Substitutions in a nanobody against an Acidianus HTH domain-containing protein

The target is an HTH domain-containing protein from Acidianus, or possibly one domain of it.

Target sequence: MRSVEKKVKFPDGREVDVFTIFKFVYGLSDSELEILKLLISTKGKLSAEDIASSLNISRNTVTKPINLLLSKGLVLRDKEKGKANGRPRLIYFATPDIYSKMLTDLQSIVNDSLKEISKIRKNT

Starting nanobody, numbered sequentially along the chain: QVQLQESGGGLVQAGGSLRLSCAASGSITDSDPAGWYRQAPGKQREFVAISQDDLKFYAGSVKGRFTISRDNAKNTVYLQMNSLEPEDTAVYYCNVIIDGRQYWGQGTQVTVSA

Computed backbone of the complex, before any changes:
Amino acid sequence: MRSVEKKVKFPDGREVDVFTIFKFVYGLSDSELEILKLLISTKGKLSAEDIASSLNISRNTVTKPINLLLSKGLVLRDKEKGKANGRPRLIYFATPDIYSKMLTDLQSIVNDSLKEISKIRKNT
Amino acid sequence: QVQLQESGGGLVQAGGSLRLSCAASGSITDSDPAGWYRQAPGKQREFVAISQDDLKFYAGSVKGRFTISRDNAKNTVYLQMNSLEPEDTAVYYCNVIIDGRQYWGQGTQVTVSA
Repeated sequence: MRSVEKKVKFPDGREVDVFTIFKFVYGLSDSELEILKLLISTKGKLSAEDIASSLNISRNTVTKPINLLLSKGLVLRDKEKGKANGRPRLIYFATPDIYSKMLTDLQSIVNDSLKEISKIRKNT
Repeated sequence: QVQLQESGGGLVQAGGSLRLSCAASGSITDSDPAGWYRQAPGKQREFVAISQDDLKFYAGSVKGRFTISRDNAKNTVYLQMNSLEPEDTAVYYCNVIIDGRQYWGQGTQVTVSA
């Protein structure tokens, strides 16, 4: 499913998948992270059924994580076009330019952390 | 087919405010994602804000200072920008997603002087 992991090397020598950092930043569960990674890697729009099939899990187990990702602004929803009778299926996709959002959010946290550490250092 | 036109940019002193508008040539609803992005000279475009339904999300660097809103009767999306900083200087682009298609405006320049 995902063919290449991106790793960040920590000072103690651990190599950590970069998305694990964003699991912490956004407070994601493992299932939320896996769905997010799928939507990013696919670069397309998937129904809940498509997501469940791709992850080899039941449709019922993806609904809550999808809704949590929506509520965090990491995933957006649209209606599938072309259905007659006004019965659209919902499709999901990663927020446009999601990497820009991720970079901006991480940079803000780092900058704030550096400012706070600098204050502590000056007061000691 | 849908055209977006941004307006409301300009030159403003640090600490000032601007309100950007994005007028769509077609109908938009709350379920259509709408957002703002910006691009400073020599940088890649970056996310600023997005809205869908009752949910609004902001880049960390603008949270608390910028507010996205809509008036669907006017097919318009707004970005209220308060407490502007020189680092907010960029071309601001409106984005709307309708029936799975993205539409982008041509951008409006915002310049914040120290």

All structures here are computed, and each change in binding reflects a model's prediction for that variant's interface rather than a measurement.

Step 1. The substitution p.Ile97Tyr alters a CDR3 residue that rests against the target's Phe93 and Pro96. The result is a large predicted loss relative to the starting design, which remains the parent, meaning the best design so far. The model cannot place the variant reliably, so its contacts are unknown. A tyrosine ring is probably too bulky for the space beside these two target residues.

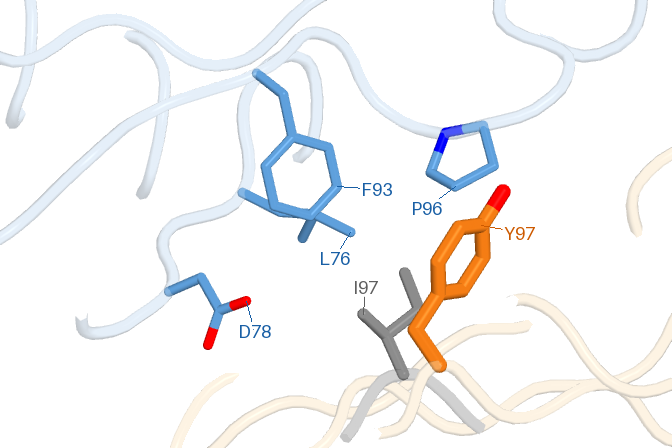
The site of p.Ile97Tyr, with the old side chain in gray, the new one in orange and the target's Leu76, Asp78, Phe93 and Pro96 in blue. In every panel, a dashed line is a polar contact in that particular model; the description keeps to bonds found in a majority of the models.

Step 2. In CDR2, p.Ile50Asn replaces a side chain that lies against the target's Leu76. A predicted loss follows, and the parent is kept. No dependable binding arrangement emerges. The likely cost is that a polar amide, which needs hydrogen-bond partners, makes a poor neighbour for a leucine.

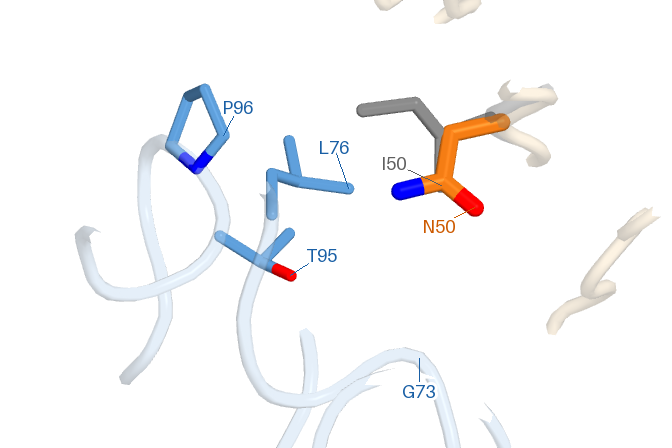
The substitution p.Ile50Asn beside the target's Gly73, Leu76, Thr95 and Pro96.

Step 3. Leu55 of CDR2 only grazes the target's Leu70 and Ser71, and p.Leu55Phe puts an aromatic ring there. This gives a predicted loss and is dropped. The variant's placement is uncertain, so the contacts offer no explanation, although the rigid ring may be hard to accommodate at the edge of the target helix.

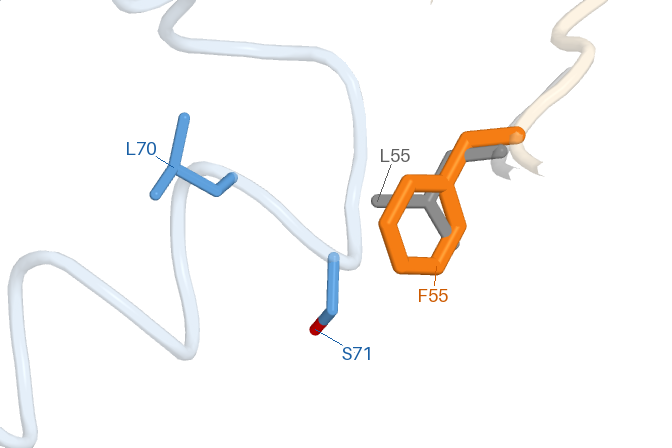
The substitution p.Leu55Phe near the target's Leu70 and Ser71.

Step 4. The substitution p.Gly100Asn adds a side chain in CDR3, where the glycine backbone hydrogen-bonds to the target's Lys45 and Asp78. The parent stays, as the variant shows a predicted loss. The model finds no convincing way to seat it. Glycine allows close approach and unusual backbone angles, and either could matter in this loop.

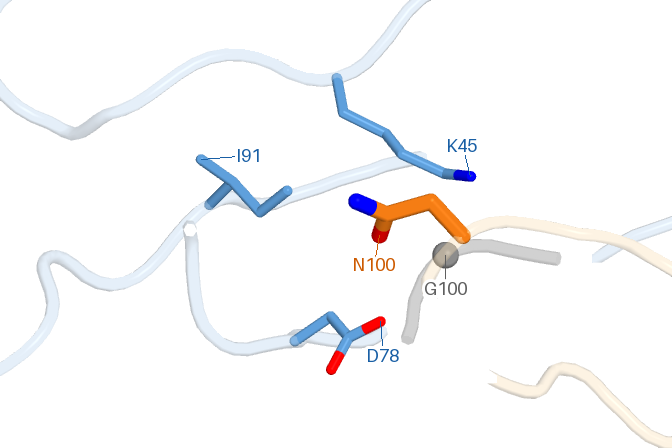
The substitution p.Gly100Asn with the target's Lys45, Asp78 and Ile91.

Step 5. At the same position, p.Gly100Asp brings a negative charge to the backbone contact with the target's Lys45 and Asp78. Predicted binding is essentially unchanged, and glycine is retained. Asp100 forms a salt bridge with Lys45 in place of the backbone hydrogen bonds. The binder's Ile50 shifts from the target's Leu76 to Pro96, while the binder's Tyr37 stops pressing against that proline. The new charge pair may just repay what is given up.

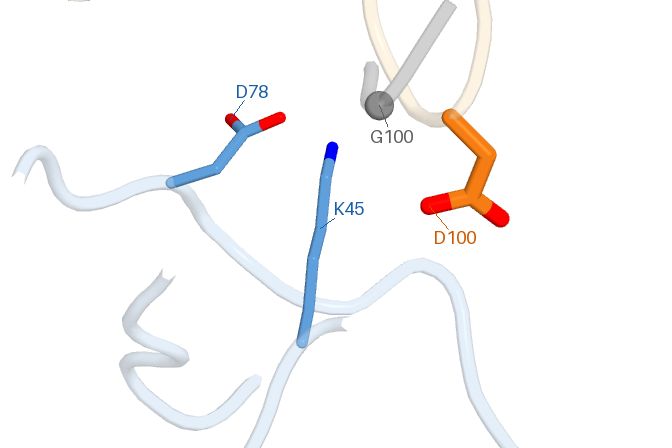
The substitution p.Gly100Asp with the target's Lys45 and Asp78.

Step 6. At the base of CDR3, p.Asn95Met changes a residue that makes only light contact with the target's Pro96. It brings a large predicted gain, and the variant becomes the parent. Met95 touches the proline just as lightly. Elsewhere, the backbone of the binder's Gly60 gains a hydrogen bond to the target's Ser108, while the binder's Gln52 and Ile97 lose packing with the target's Arg77 and Pro96, respectively. These shifts hardly explain so large an effect. Perhaps a flexible nonpolar side chain suits the proline's surroundings better than an amide, or supports the loop better.

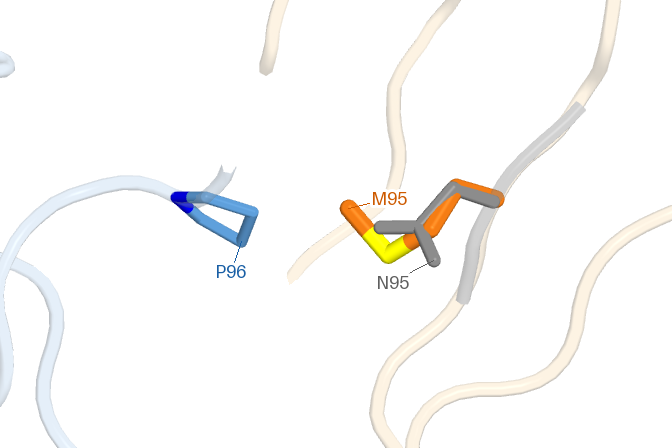
The substitution p.Asn95Met next to the target's Pro96.

Step 7. Gln52 in CDR2 leans on the target's Leu76 and hydrogen-bonds to the backbone of its Arg77; p.Gln52Asp makes this side chain shorter and acidic. The outcome is a predicted loss, so the Met95 parent stands. Asp52 keeps both interactions. The binder's Pro33 and Asp99 gain contacts with the target's Asp78, and its Arg45 with the target's Ser100, but its Phe47 leaves the target's Ser100 and Lys101, and its Ile50 leaves the target's Thr95. A charge may be costly to shelter beside a leucine, especially with the binder's Asp53 next door.

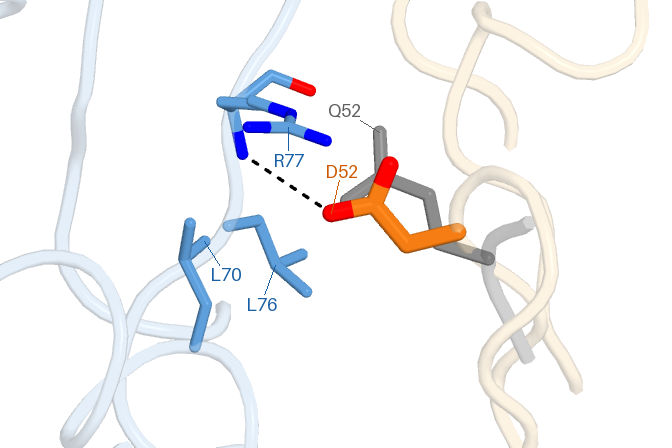
The substitution p.Gln52Asp with the target's Leu70, Leu76 and Arg77.

Step 8. With p.Leu55Ser, a small polar residue replaces the CDR2 leucine that brushes the target's Leu70 and Ser71. There is no appreciable predicted gain or loss, and the parent is unchanged. Ser55 makes no persistent contact with the target, which suggests that the leucine's light touch contributes little.

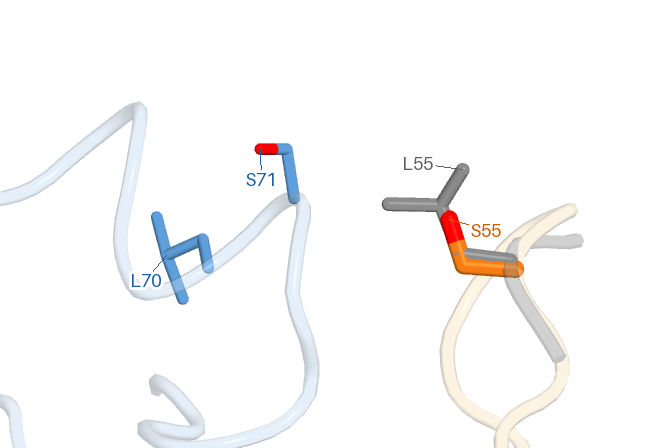
The substitution p.Leu55Ser near the target's Leu70 and Ser71.

Step 9. The substitution p.Gly100Asp returns, now in the Met95 parent, where the glycine backbone still bonds to the target's Lys45 and Asp78. This time it causes a large predicted loss and is discarded. The model no longer settles on a reliable complex. Met95 may position CDR3 so that an added side chain is crowded or its charge approaches the target's Asp78. Whatever the cause, a substitution tolerated in one background can be costly in another.

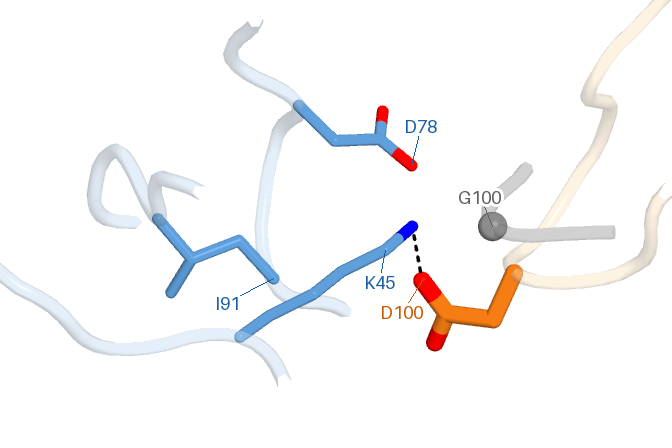
The substitution p.Gly100Asp in the Met95 background, with the target's Lys45, Asp78 and Ile91.

Step 10. The substitution p.Gln52Asn shortens the CDR2 amide that contacts the target's Leu76 and the backbone of its Arg77. A predicted gain makes this the new parent, carrying Asn52 and Met95. Both local interactions survive. In CDR1, Ser31 reaches the target's Lys79, and Pro33 extends to the target's Asp78 and Phe93. The binder's Phe47 and Ile50 give up the same contacts as with Asp52, so those losses are unlikely to explain the aspartate's result. As asparagine and aspartate are similar in size, the comparison points to a preference for a short, neutral side chain.

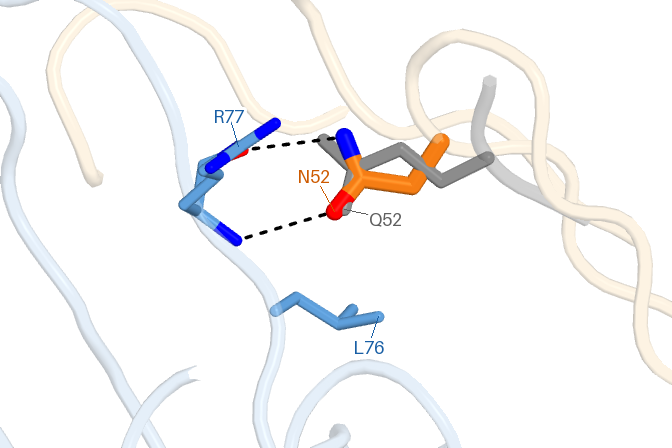
The substitution p.Gln52Asn with the target's Leu76 and Arg77.

Step 11. In CDR2, p.Leu55Gly removes the side chain that skims the target's Leu70 and Ser71. The predicted loss is large, and leucine stays. No trustworthy complex is obtained. Since serine is tolerated without steady target contact, the likelier cause is that glycine makes the loop too flexible.

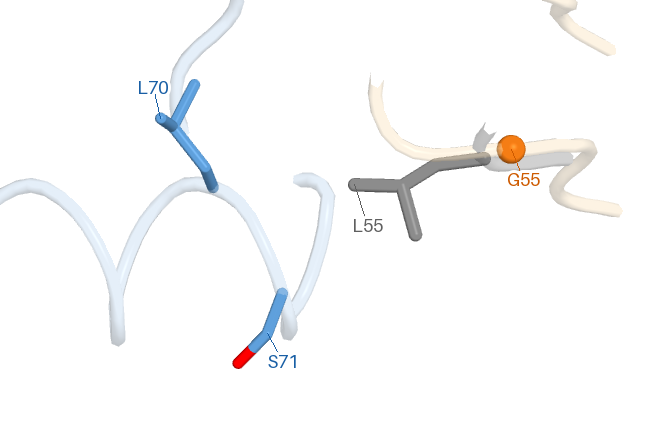
The substitution p.Leu55Gly, laid onto the parent's pose, near the target's Leu70 and Ser71.

Step 12. Ile98 of CDR3 has only marginal contact with the target's Asp78, and p.Ile98Thr makes it smaller and more polar. The prediction is about level with the parent, which is kept. Thr98 is equally peripheral. The binder's Ile97 gains contact with Asp78, while the backbone of its Asp99 loses a hydrogen bond to the target's Lys45. The interface seems to depend little on the side chain at position 98.

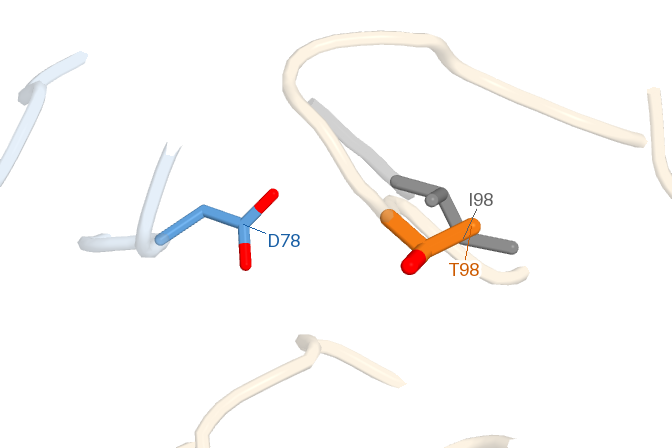
The substitution p.Ile98Thr beside the target's Asp78.

Step 13. The substitution p.Pro33Gly removes a CDR1 ring that nestles against the target's Leu76, Arg77, Asp78 and Phe93. A large predicted loss rules out carrying it forward. Gly33 has no lasting target contact, and the binder's Ser31 and Tyr37 lose their packing with the target's Lys79 and Pro96, respectively. The binder's Phe47 returns to the target's Ser100 and Lys101, evidently without compensating. Proline probably supplies both a fitted nonpolar surface and a stiff loop.

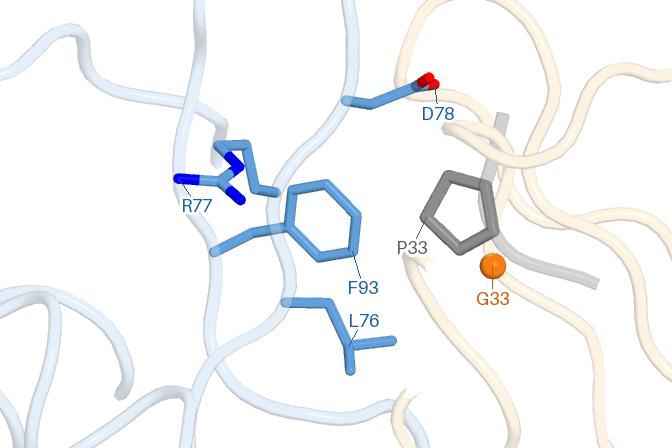
The substitution p.Pro33Gly with the target's Leu76, Arg77, Asp78 and Phe93.

Step 14. In CDR2, p.Ile50Met exchanges the branched residue against the target's Leu76 for a longer, unbranched one. Predicted binding holds roughly steady, and the parent keeps isoleucine. Met50 maintains the leucine contact, although the binder's Tyr37 no longer rests on the target's Asp97. Taken with the asparagine result, this suggests that nonpolar character matters more here than exact shape.

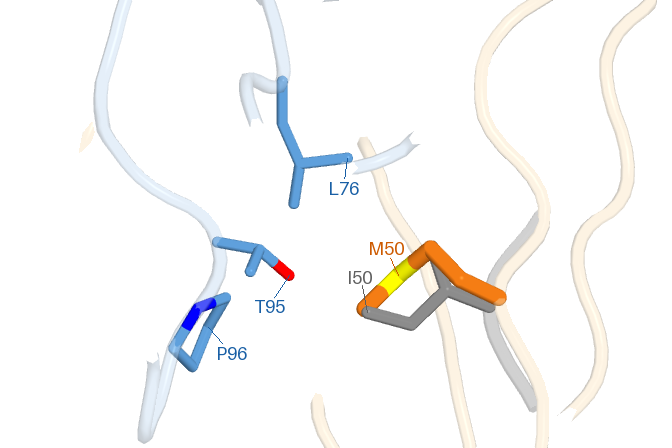
The substitution p.Ile50Met with the target's Leu76, Thr95 and Pro96.

Step 15. Phe57 of CDR2 lies across the target's Ser71, Lys72 and Gly73 at the end of a helix, and p.Leu is its replacement, giving p.Phe57Leu. The variant registers a predicted loss and is set aside. Leu57 only brushes this stretch and the adjacent Leu70. In the framework, Gln44 gains a hydrogen bond to the target's Ser100, but Arg45 loses one, and Tyr37 loses its hydrogen bond to the target's Pro96 backbone and its contact with the target's Asp97. A broad, flat ring probably covers this shallow surface better than a branched chain.

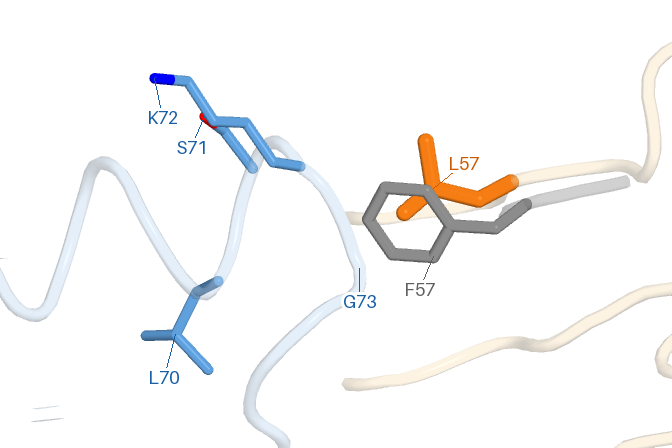
The substitution p.Phe57Leu with the target's Leu70, Ser71, Lys72 and Gly73.

Step 16. The substitution p.Ile97Val trims one carbon from the CDR3 residue that, in this parent, sits against the target's Phe93 and Pro96. It yields a predicted gain and is carried forward. Val97 keeps Phe93 and trades Pro96 for the target's Asp78. The binder's Phe47 regains its contacts with the target's Ser100 and Lys101, while the binder's Ser31 leaves the target's Lys79 and its Asp99 loses the bond to the target's Lys45. Given the result with tyrosine, this looks like a tight site where a smaller side chain lets the surfaces settle together.

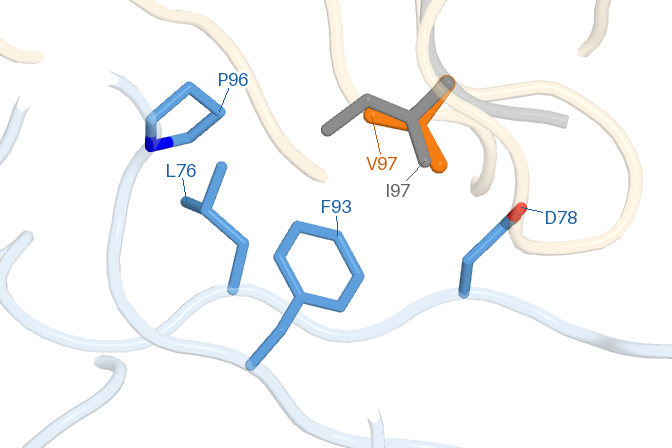
The substitution p.Ile97Val with the target's Leu76, Asp78, Phe93 and Pro96.

The best design overall combines p.Gln52Asn, p.Asn95Met and p.Ile97Val. It shows a large predicted gain over the start, and its interface is modelled with confidence.

Final sequence: QVQLQESGGGLVQAGGSLRLSCAASGSITDSDPAGWYRQAPGKQREFVAISNDDLKFYAGSVKGRFTISRDNAKNTVYLQMNSLEPEDTAVYYCMVVIDGRQYWGQGTQVTVSA

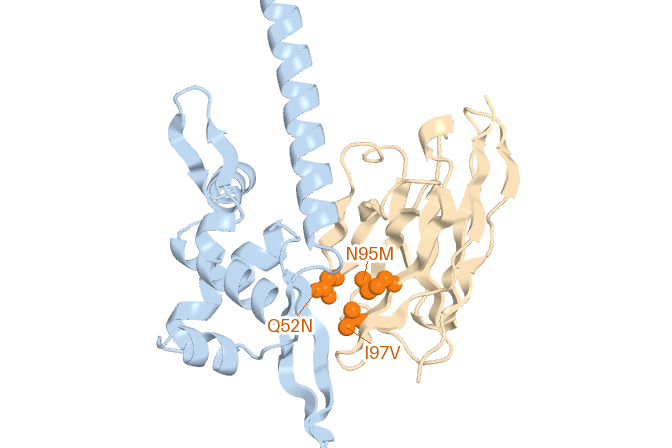
The whole final complex, with the target in pale blue, the binder in pale orange and the side chains that differ from the start as orange spheres.

The predictions favor a binder that covers the target's Leu76, Phe93 and Pro96 with well-fitted nonpolar groups: proline at binder position 33, isoleucine or methionine at 50, methionine at 95 and a small branched residue, preferably valine, at 97. They also favor an aromatic ring at 57 over the target's Ser71 to Gly73, a short neutral amide at 52 for the target's Arg77 backbone, and glycine at 100 beside the target's Asp78.

Further modelled contacts, untested by substitution, come from the binder's Asp53 and Arg45, which form salt bridges with the target's Arg77 and Asp97, respectively. The binder's Tyr37 meets the target's Pro96, and its Phe47 meets the target's Ser100 and Lys101.

At the binder's periphery, serine at 55 and threonine at 98 are tolerated without predicted benefit. The predictions argue against a bulky ring at 55 or 97, glycine at 33 or 55, a polar amide at 50, an acid at 52 and leucine at 57. They also discourage adding a side chain at 100, where even a modelled salt bridge brings no gain.